# Fitting a nanobody to a bacterial nucleotidyltransferase domain

How can a binder cover exposed leucine and valine side chains when acidic groups and polar backbone lie right beside them? That is the problem posed by this site, a patch of helix, strand and loop on a bacterial polymerase beta nucleotidyltransferase domain-containing protein. Binding has not been measured, and every structure and outcome here is a computer prediction.

Target: MTLLQRLDRERVERREALRLEVRQQLRDVLRRLNPASEVVIFGSVAEPFHFTETSDIDLALAAEPAGLSIYQLTGLLAEEMGRPVDVILLSECRFRDRILEEGELWTLPR

Starting nanobody: QVQLQESGGGLVQPGGSLRLSCAASGTNFRLLLAGWYRQAPGKERELVASILNPGSINYAESVEGRFTISRDNVKNTLYLQMNSLKPEDTAMYYCRDIVFDSWGQGTQVTVSS

Modelled complex:
């Protein structure tokens, strides 16, 4: 294994560790905020080895969150996570089926 | 707009098995994020299992290991295989499209000796 190959492998492994850390933090924040019973994560946060230091977090909800607007939720999540967060409504999304086919379901406690 | 029809319920002895089906129909509709719920008399409706894809399935703790949710995308049909049934599984079972919050009429499962 060359030096360049080893450095590249270490970068890839470090980024995957970041993805797993961000996922754990996101799950903890979502459990506390509890915006919905079901949340779908998608994009690079949901894909092994595709998340980087500059990646956004992508979430989808079935319906408007209880007790706050999508704008309020997005802002709270971005503040807590320290990176941009995109939140979409599945019922209003034209690419809903693709998100559902590629996404990951999280079920939050009642 | 979306129609959900459950079937497969009935009377079964403890330790028995049943397979519930939920056929979905509607214009250009795919049942991708869906679940099974149940309601026993005098209790609130509760999630039994939900599915987005084979790697994203959730089960209620009380049924994990005994029940299996699955989906046939060609038939647009959701299934619940229920094994090792107990009297406490007795309930009306409902299919739900979670995206649009659409419910079927339910199918009764009764587990009694």
């Amino acid at each position: 294994m060359t030096l360049l190959q080893r450095l590249d492998r270490e970068r890839v492994e470090r980024r995957e560790a970041l993805r797993l850390e961000v996922r754990q933090q996101l799950r903890d924040v979502l459990r506390r905020l509890n915006p919905a019973s079901e949340v779908v994560i998608f994009g690079s946060v949901a894909e092994p080895f595709h998340f980087t230091e500059t990646s956004d977090i992508d979430l989808a909800l079935a319906a408007e969150p209880a007790g706050l607007s999508i704008y309020q939720l997005t802002g709270l999540l971005a503040e807590e996570m320290g990176r941009p967060v995109d939140v979409i409504l599945l019922s209003e999304c034209r690419f809903r089926d693709r998100i559902l086919e590629e996404g990951e379901l999280w079920t939050l406690p009642r | 707009q979306v129609q959900l029809q459950e079937s497969g319920g009935g009377l079964v002895q403890p330790g028995g098995s049943l397979r519930l089906s939920c056929a979905a129909s509607g214009t250009n509709f795919r049942l991708l994020l869906a679940g099974w719920y149940r309601q026993a008399p005098g209790k609130e409706r509760e999630l039994v299992a939900s599915i987005l894809n084979p790697g994203s399935i959730n089960y209620a703790e009380s049924v994990e290991g005994r029940f299996t949710i699955s989906r046939d995308n060609v038939k647009n049909t959701l299934y619940l295989q229920m094994n090792s049934l107990k009297p406490e599984d007795t309930a009306m079972y409902y299919c739900r499209d979670i995206v649009f919050d659409s419910w079927g009429q339910g199918t009764q499962v009764t587990v009694s000796s």

Residues are numbered sequentially along each chain, without an antibody numbering scheme. Every change is in the binder, in or around its binding loops, CDR1 to CDR3. Each candidate is made from the running best, initially the starting design, and compared with it.

## Candidate 1: Leu32 to Tyr

Problem: Is the binder predicted to bind less well with Leu32 to Tyr, in CDR1?

Solution: Yes, less well. Leucine rests against target Asp97 and Leu100. Tyrosine keeps those contacts and hydrogen-bonds to Asp97, while binder Asn53 gains a bond to the target's Leu100 backbone. However, binder Leu33, Ser56 and Phe100 lose packing against target Leu100, Leu105 and Arg96, respectively. The larger ring may disturb the overall fit.

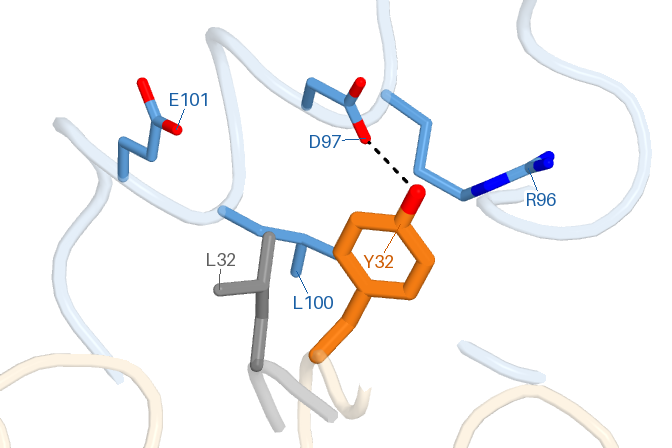
Leu32 to Tyr, with the old side chain in gray, the new one in orange, and target Arg96, Asp97, Leu100 and Glu101 in blue. Only one of the repeated predictions is pictured each time, with dashes for its possible hydrogen bonds; the text counts only contacts that most of the models share.

## Candidate 2: Ser56 to Ala

Problem: Is binding predicted to improve with Ser56 to Ala, in CDR2?

Solution: No, it becomes far worse. Serine lies against target Leu105 and hydrogen-bonds to that strand residue's backbone. With alanine, no reliable complex emerges, plausibly because the hydroxyl is gone.

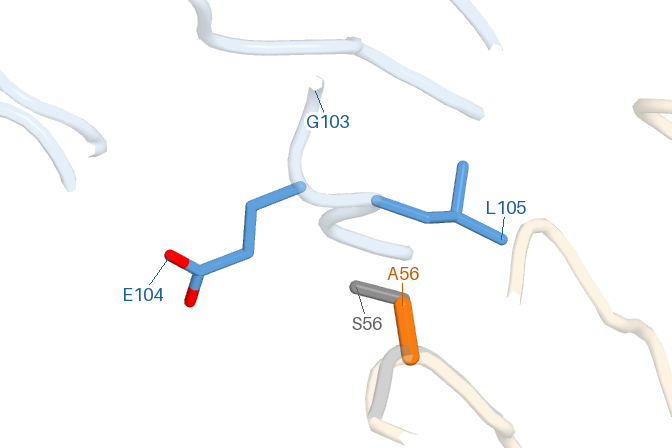
Ser56 to Ala, with target Gly103, Glu104 and Leu105.

## Candidate 3: Arg96 to Leu

Problem: How would binder Arg96 to Leu, in CDR3, affect the modelled interaction?

Solution: It would weaken it greatly. The arginine only grazes target Glu38, yet the leucine variant cannot be placed with confidence. So light a contact hardly explains this, though the positive charge may matter near the glutamate.

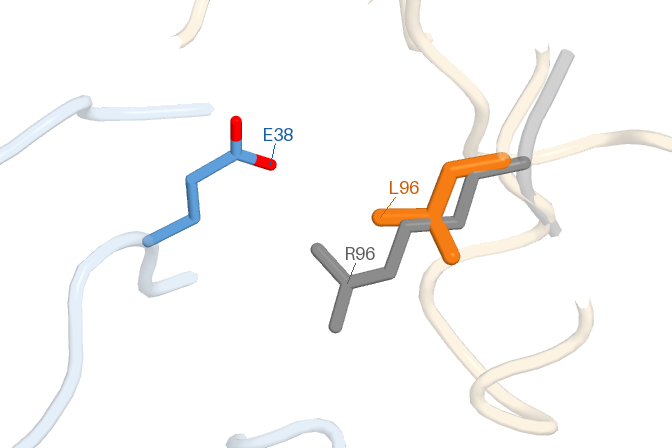
Binder Arg96 to Leu, with target Glu38.

## Candidate 4: Ile51 to Leu, Asn53 to Asp, Phe100 to Trp

Problem: What is the predicted consequence of Ile51 to Leu and Asn53 to Asp in CDR2, with Phe100 to Trp in CDR3?

Solution: Binding becomes much weaker, and its geometry uncertain. Beforehand, Ile51 has no lasting target contact, Asn53 hydrogen-bonds to the target's Gly103 backbone, and Phe100 lies against target Ser91 and Arg96. Aspartate lacks asparagine's hydrogen-bond donor and tryptophan needs more room, but no single change can be blamed.

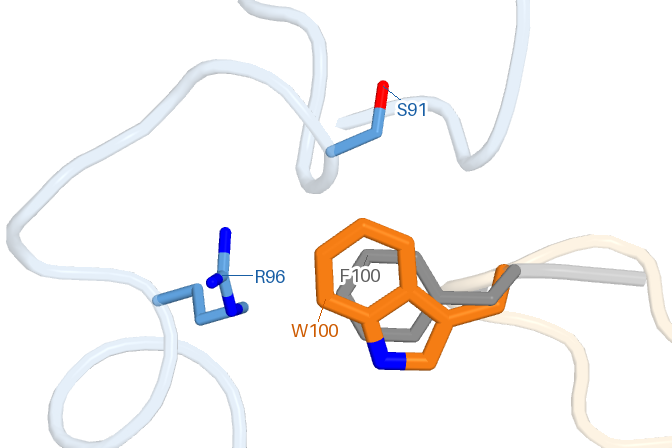
Phe100 to Trp, with target Ser91 and Arg96.

## Candidate 5: Leu52 to Phe

Problem: Is the variant with Leu52 to Phe, in CDR2, expected to bind less well?

Solution: Yes, far less well. Leucine nestles among target Val40, Leu100, Gly103, Glu104 and Leu105, where helix and strands meet. Phenylalanine is also hydrophobic but yields no dependable arrangement, suggesting that this hollow cannot take a broad, rigid ring.

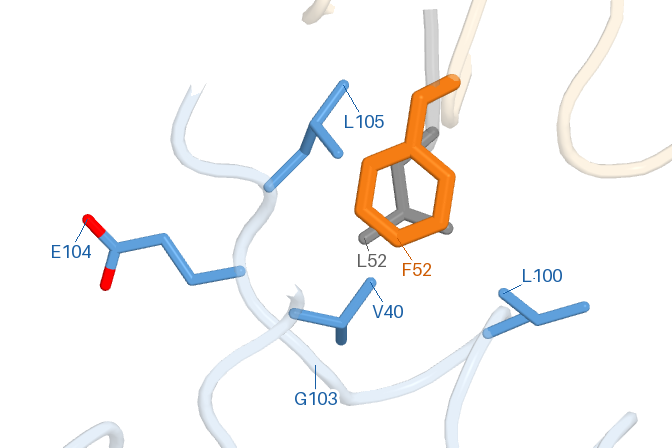
Leu52 to Phe, with target Val40, Leu100, Gly103, Glu104 and Leu105.

## Candidate 6: Leu32 to Tyr, Ile51 to Tyr, Ile98 to Phe

Problem: Do Leu32 to Tyr, Ile51 to Tyr and Ile98 to Phe, one in each CDR, improve predicted binding?

Solution: No, they worsen it, leaving the binder's placement unresolved. The rings replace Leu32, which meets target Asp97 and Leu100, Ile98, which meets target Glu38, and Ile51, which has no regular partner. Tyr32 is unfavorable alone, but the other changes' effects cannot be separated.

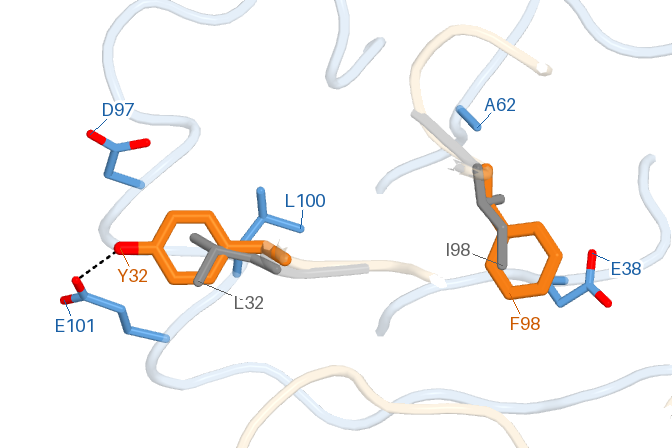
Leu32 to Tyr and Ile98 to Phe, with target Glu38, Ala62, Asp97, Leu100 and Glu101.

## Candidate 7: Phe100 to Leu

Problem: How would Phe100 to Leu, in CDR3, alter the computed interaction?

Solution: It would weaken it. Phenylalanine covers target Ser91 and Arg96, whereas leucine merely brushes that arginine. The ring's reach and flat face probably suit this surface better.

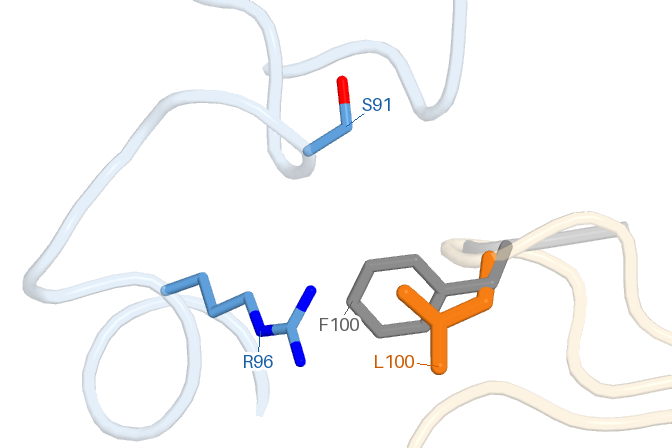
Phe100 to Leu, with target Ser91 and Arg96.

## Candidate 8: Asn28 to Gln, Ser50 to Val, Asp101 to Asn

Problem: What follows for predicted binding from Asn28 to Gln in CDR1, Ser50 to Val in CDR2 and Asp101 to Asn in CDR3?

Solution: Binding becomes stronger, and this becomes the running best. Ser50 only skims target Leu105 and Thr107, while valine settles against Leu105, a natural hydrophobic partner. Binder positions 28 and 101 make no consistent target contact before or after. Valine offers the visible explanation, but removing a negative charge could also help, and the credit cannot be divided.

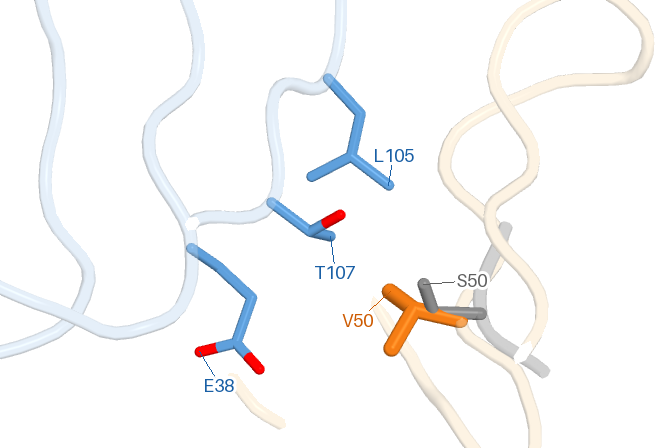
Ser50 to Val, with target Glu38, Leu105 and Thr107.

## Candidate 9: Leu32 to Gly

Problem: Does Leu32 to Gly, in CDR1, make the binder a poorer predicted partner?

Solution: No, a better one, and Gly32 is carried forward. Leucine's packing on target Asp97 and Leu100 dwindles to a faint touch on Leu100. Meanwhile, binder Asn53 gains hydrogen bonds to the backbone of target Leu100 and Glu101. Removing the side chain may let CDR2 sit more snugly against the helix.

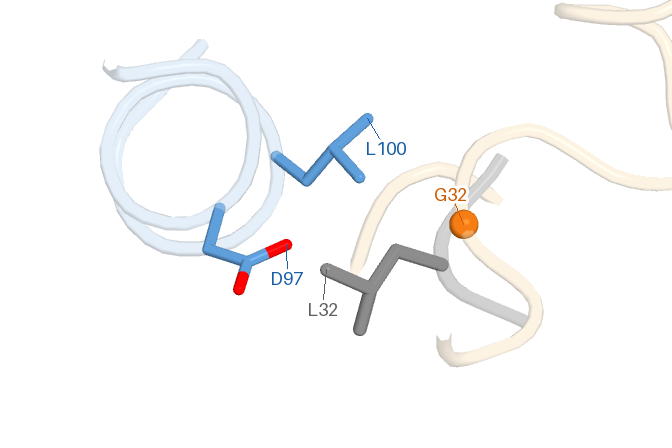
Leu32 to Gly, with target Asp97 and Leu100.

## Candidate 10: Ile98 to Leu

Problem: Is the binder expected to bind better with Ile98 to Leu, in CDR3?

Solution: No, far worse. Isoleucine leans on target Glu38, while its isomer gives no trustworthy complex. The contact alone does not explain this, though branching next to the backbone may help shape the loop.

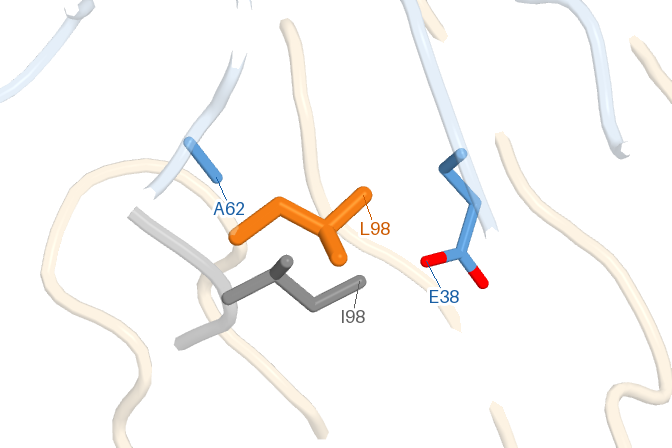
Ile98 to Leu, with target Glu38 and Ala62.

## Candidate 11: Val50 to Ile, Asn53 to Gln, Asn58 to Tyr

Problem: How would Val50 to Ile, Asn53 to Gln and Asn58 to Tyr, all in CDR2, affect the predicted interaction?

Solution: They would weaken it greatly. Ile50 keeps target Leu105 and also reaches Glu38. But where Asn53 bonds to the backbone of target Leu100, Glu101 and Gly103, the longer glutamine retains only Gly103. Tyr58 still touches target Thr107 but lacks asparagine's hydrogen bond to it, and binder Phe100 loses target Ser91. The missing bonds are a plausible cause, though no change is isolated.

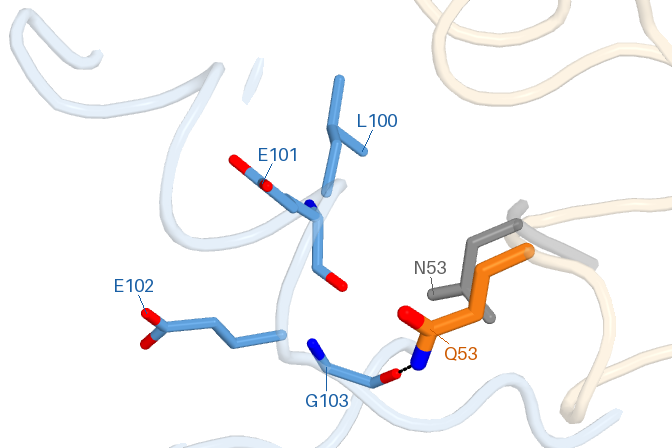
Asn53 to Gln, with target Leu100, Glu101, Glu102 and Gly103.

## Candidate 12: Arg30 to Thr

Problem: What consequence does Arg30 to Thr, in CDR1, have for modelled binding?

Solution: Binding becomes much weaker. Arginine forms a salt bridge with target Glu101 on the helix. Short, neutral threonine manages only a glancing contact with target Leu100, so the lost charge pairing is the likely cost.

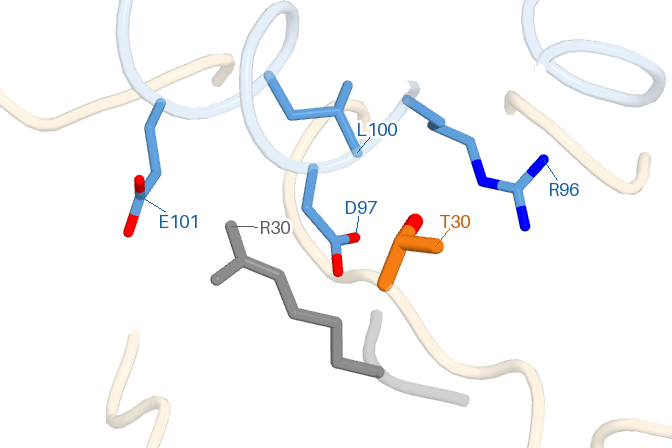
Arg30 to Thr, with target Arg96, Asp97, Leu100 and Glu101.

## Candidate 13: Val99 to Ile

Problem: Is the variant with Val99 to Ile, in CDR3, predicted to bind less well?

Solution: No, it binds better and takes over as the running best. Isoleucine keeps valine's contacts with target loop residues Leu90 and Ser91 and extends to target Leu100. Its extra carbon appears to fill hydrophobic space between loop and helix.

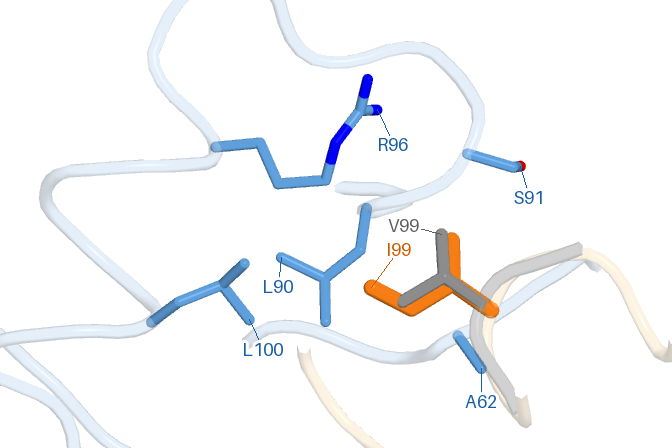
Val99 to Ile, with target Ala62, Leu90, Ser91, Arg96 and Leu100.

## Candidate 14: Ser56 to Asp

Problem: Does computed binding improve with Ser56 to Asp, in CDR2?

Solution: No, it becomes far worse. Aspartate preserves the hydrogen bond to the target's Leu105 backbone and presses against Glu104 and Leu105, but binder Asn53 loses its bond to target Glu101. A negative charge beside Glu104 may be costly. Together with the alanine result, this suggests a need for a small, neutral, polar side chain.

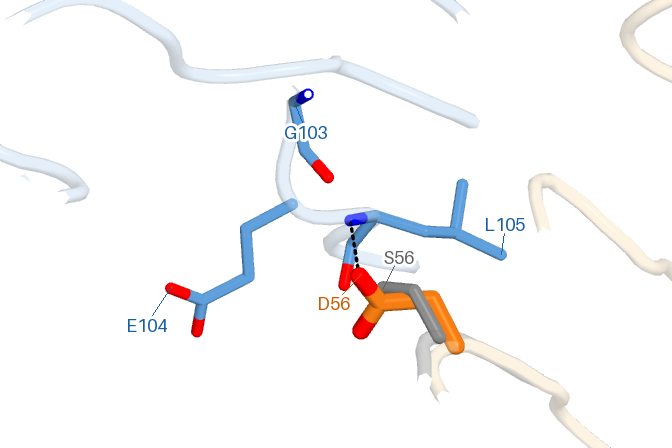
Ser56 to Asp, with target Gly103, Glu104 and Leu105.

## Candidate 15: Val50 to Ala

Problem: How would Val50 to Ala, in CDR2, affect the predicted interaction?

Solution: It would weaken it. Alanine scarcely reaches target Leu105, and binder Ile99 loses target Leu100. Elsewhere, binder Asn58 meets Leu105, while binder Tyr37 and Arg96 gain a hydrogen bond and a salt bridge, respectively, to target Glu38. These apparently cannot repay the lost packing, supporting a role for valine itself.

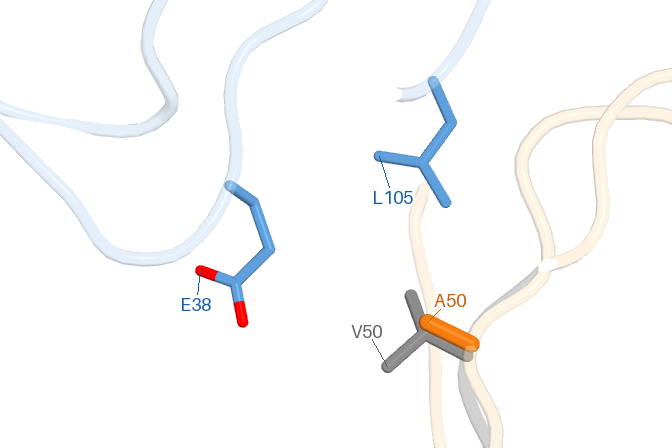
Val50 to Ala, with target Glu38 and Leu105.

## Candidate 16: Ile99 to Leu

Problem: What is the expected consequence of Ile99 to Leu, in CDR3?

Solution: Binding becomes much weaker. Leucine keeps target Leu90 but trades Ser91 and Leu100 for Ala62. Valine and isoleucine both branch next to the backbone, and leucine's more distant branch seems to put its bulk in a less useful place.

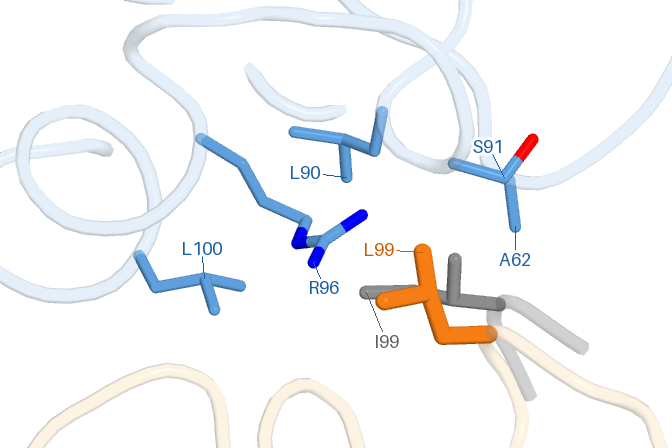
Ile99 to Leu, with target Ala62, Leu90, Ser91, Arg96 and Leu100.

## Candidate 17: Gly32 to Lys

Problem: Is the binder predicted to bind less well with Gly32 to Lys, in CDR1?

Solution: Yes, far less well. Lysine lies against target Leu100, which glycine hardly reaches, and binder Tyr37 and Arg96 again engage target Glu38. These added contacts do not explain the decline, but the results with leucine, tyrosine and lysine suggest that bulk is unwelcome here.

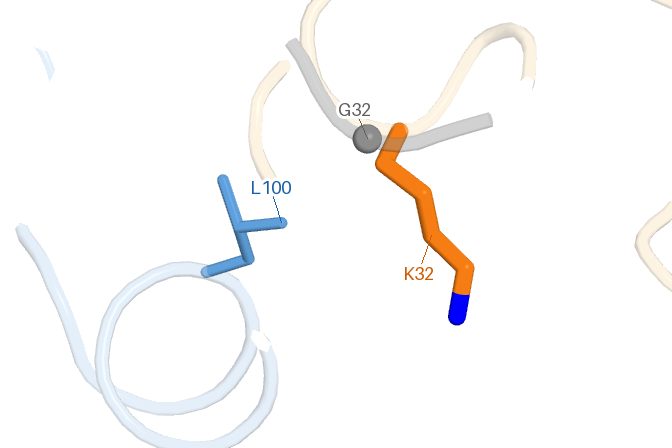
Gly32 to Lys, with target Leu100.

## What this target wants

The overall best is candidate 13, carrying Asn28 to Gln, Leu32 to Gly, Ser50 to Val, Val99 to Ile and Asp101 to Asn. Its interface is modelled with confidence, and it is predicted to bind far better than the starting design.

Final nanobody: QVQLQESGGGLVQPGGSLRLSCAASGTQFRLGLAGWYRQAPGKERELVAVILNPGSINYAESVEGRFTISRDNVKNTLYLQMNSLKPEDTAMYYCRDIIFNSWGQGTQVTVSS

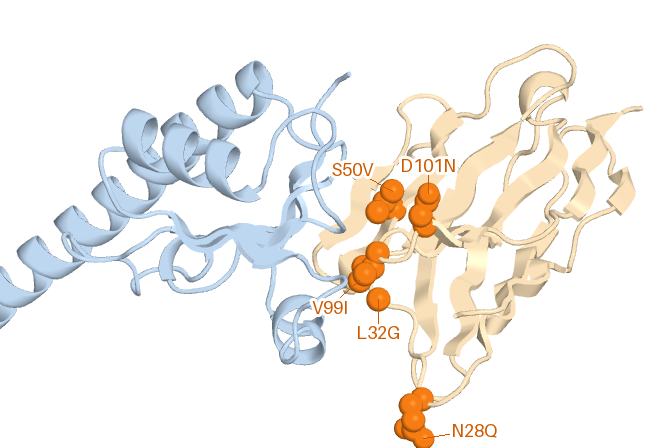
The final complex, with the target in pale blue, the binder in pale orange and side chains that differ from the start as orange spheres.

The predictions favor closely fitted hydrophobic side chains on the binder: Val50 against target Leu105, Leu52 between helix and strands, Ile98 against target Glu38, Ile99 spanning target Leu90 and Leu100, and aromatic Phe100 over target Ser91. Alongside them, they favor short, neutral hydrogen-bonding groups, with Asn53 and Ser56 engaging the target's backbone and Asn58 engaging its Thr107. They also favor glycine at binder position 32 and keeping binder Arg30 and Arg96, although neither arginine is among the final design's firm contacts.

In the binder, they disfavor bulk at 32, a phenyl ring at 52, alanine at 50 or 56, an acid at 56, and leucine at 98, 99 or 100. Throughout, a matching shape appears to count for more than an added contact.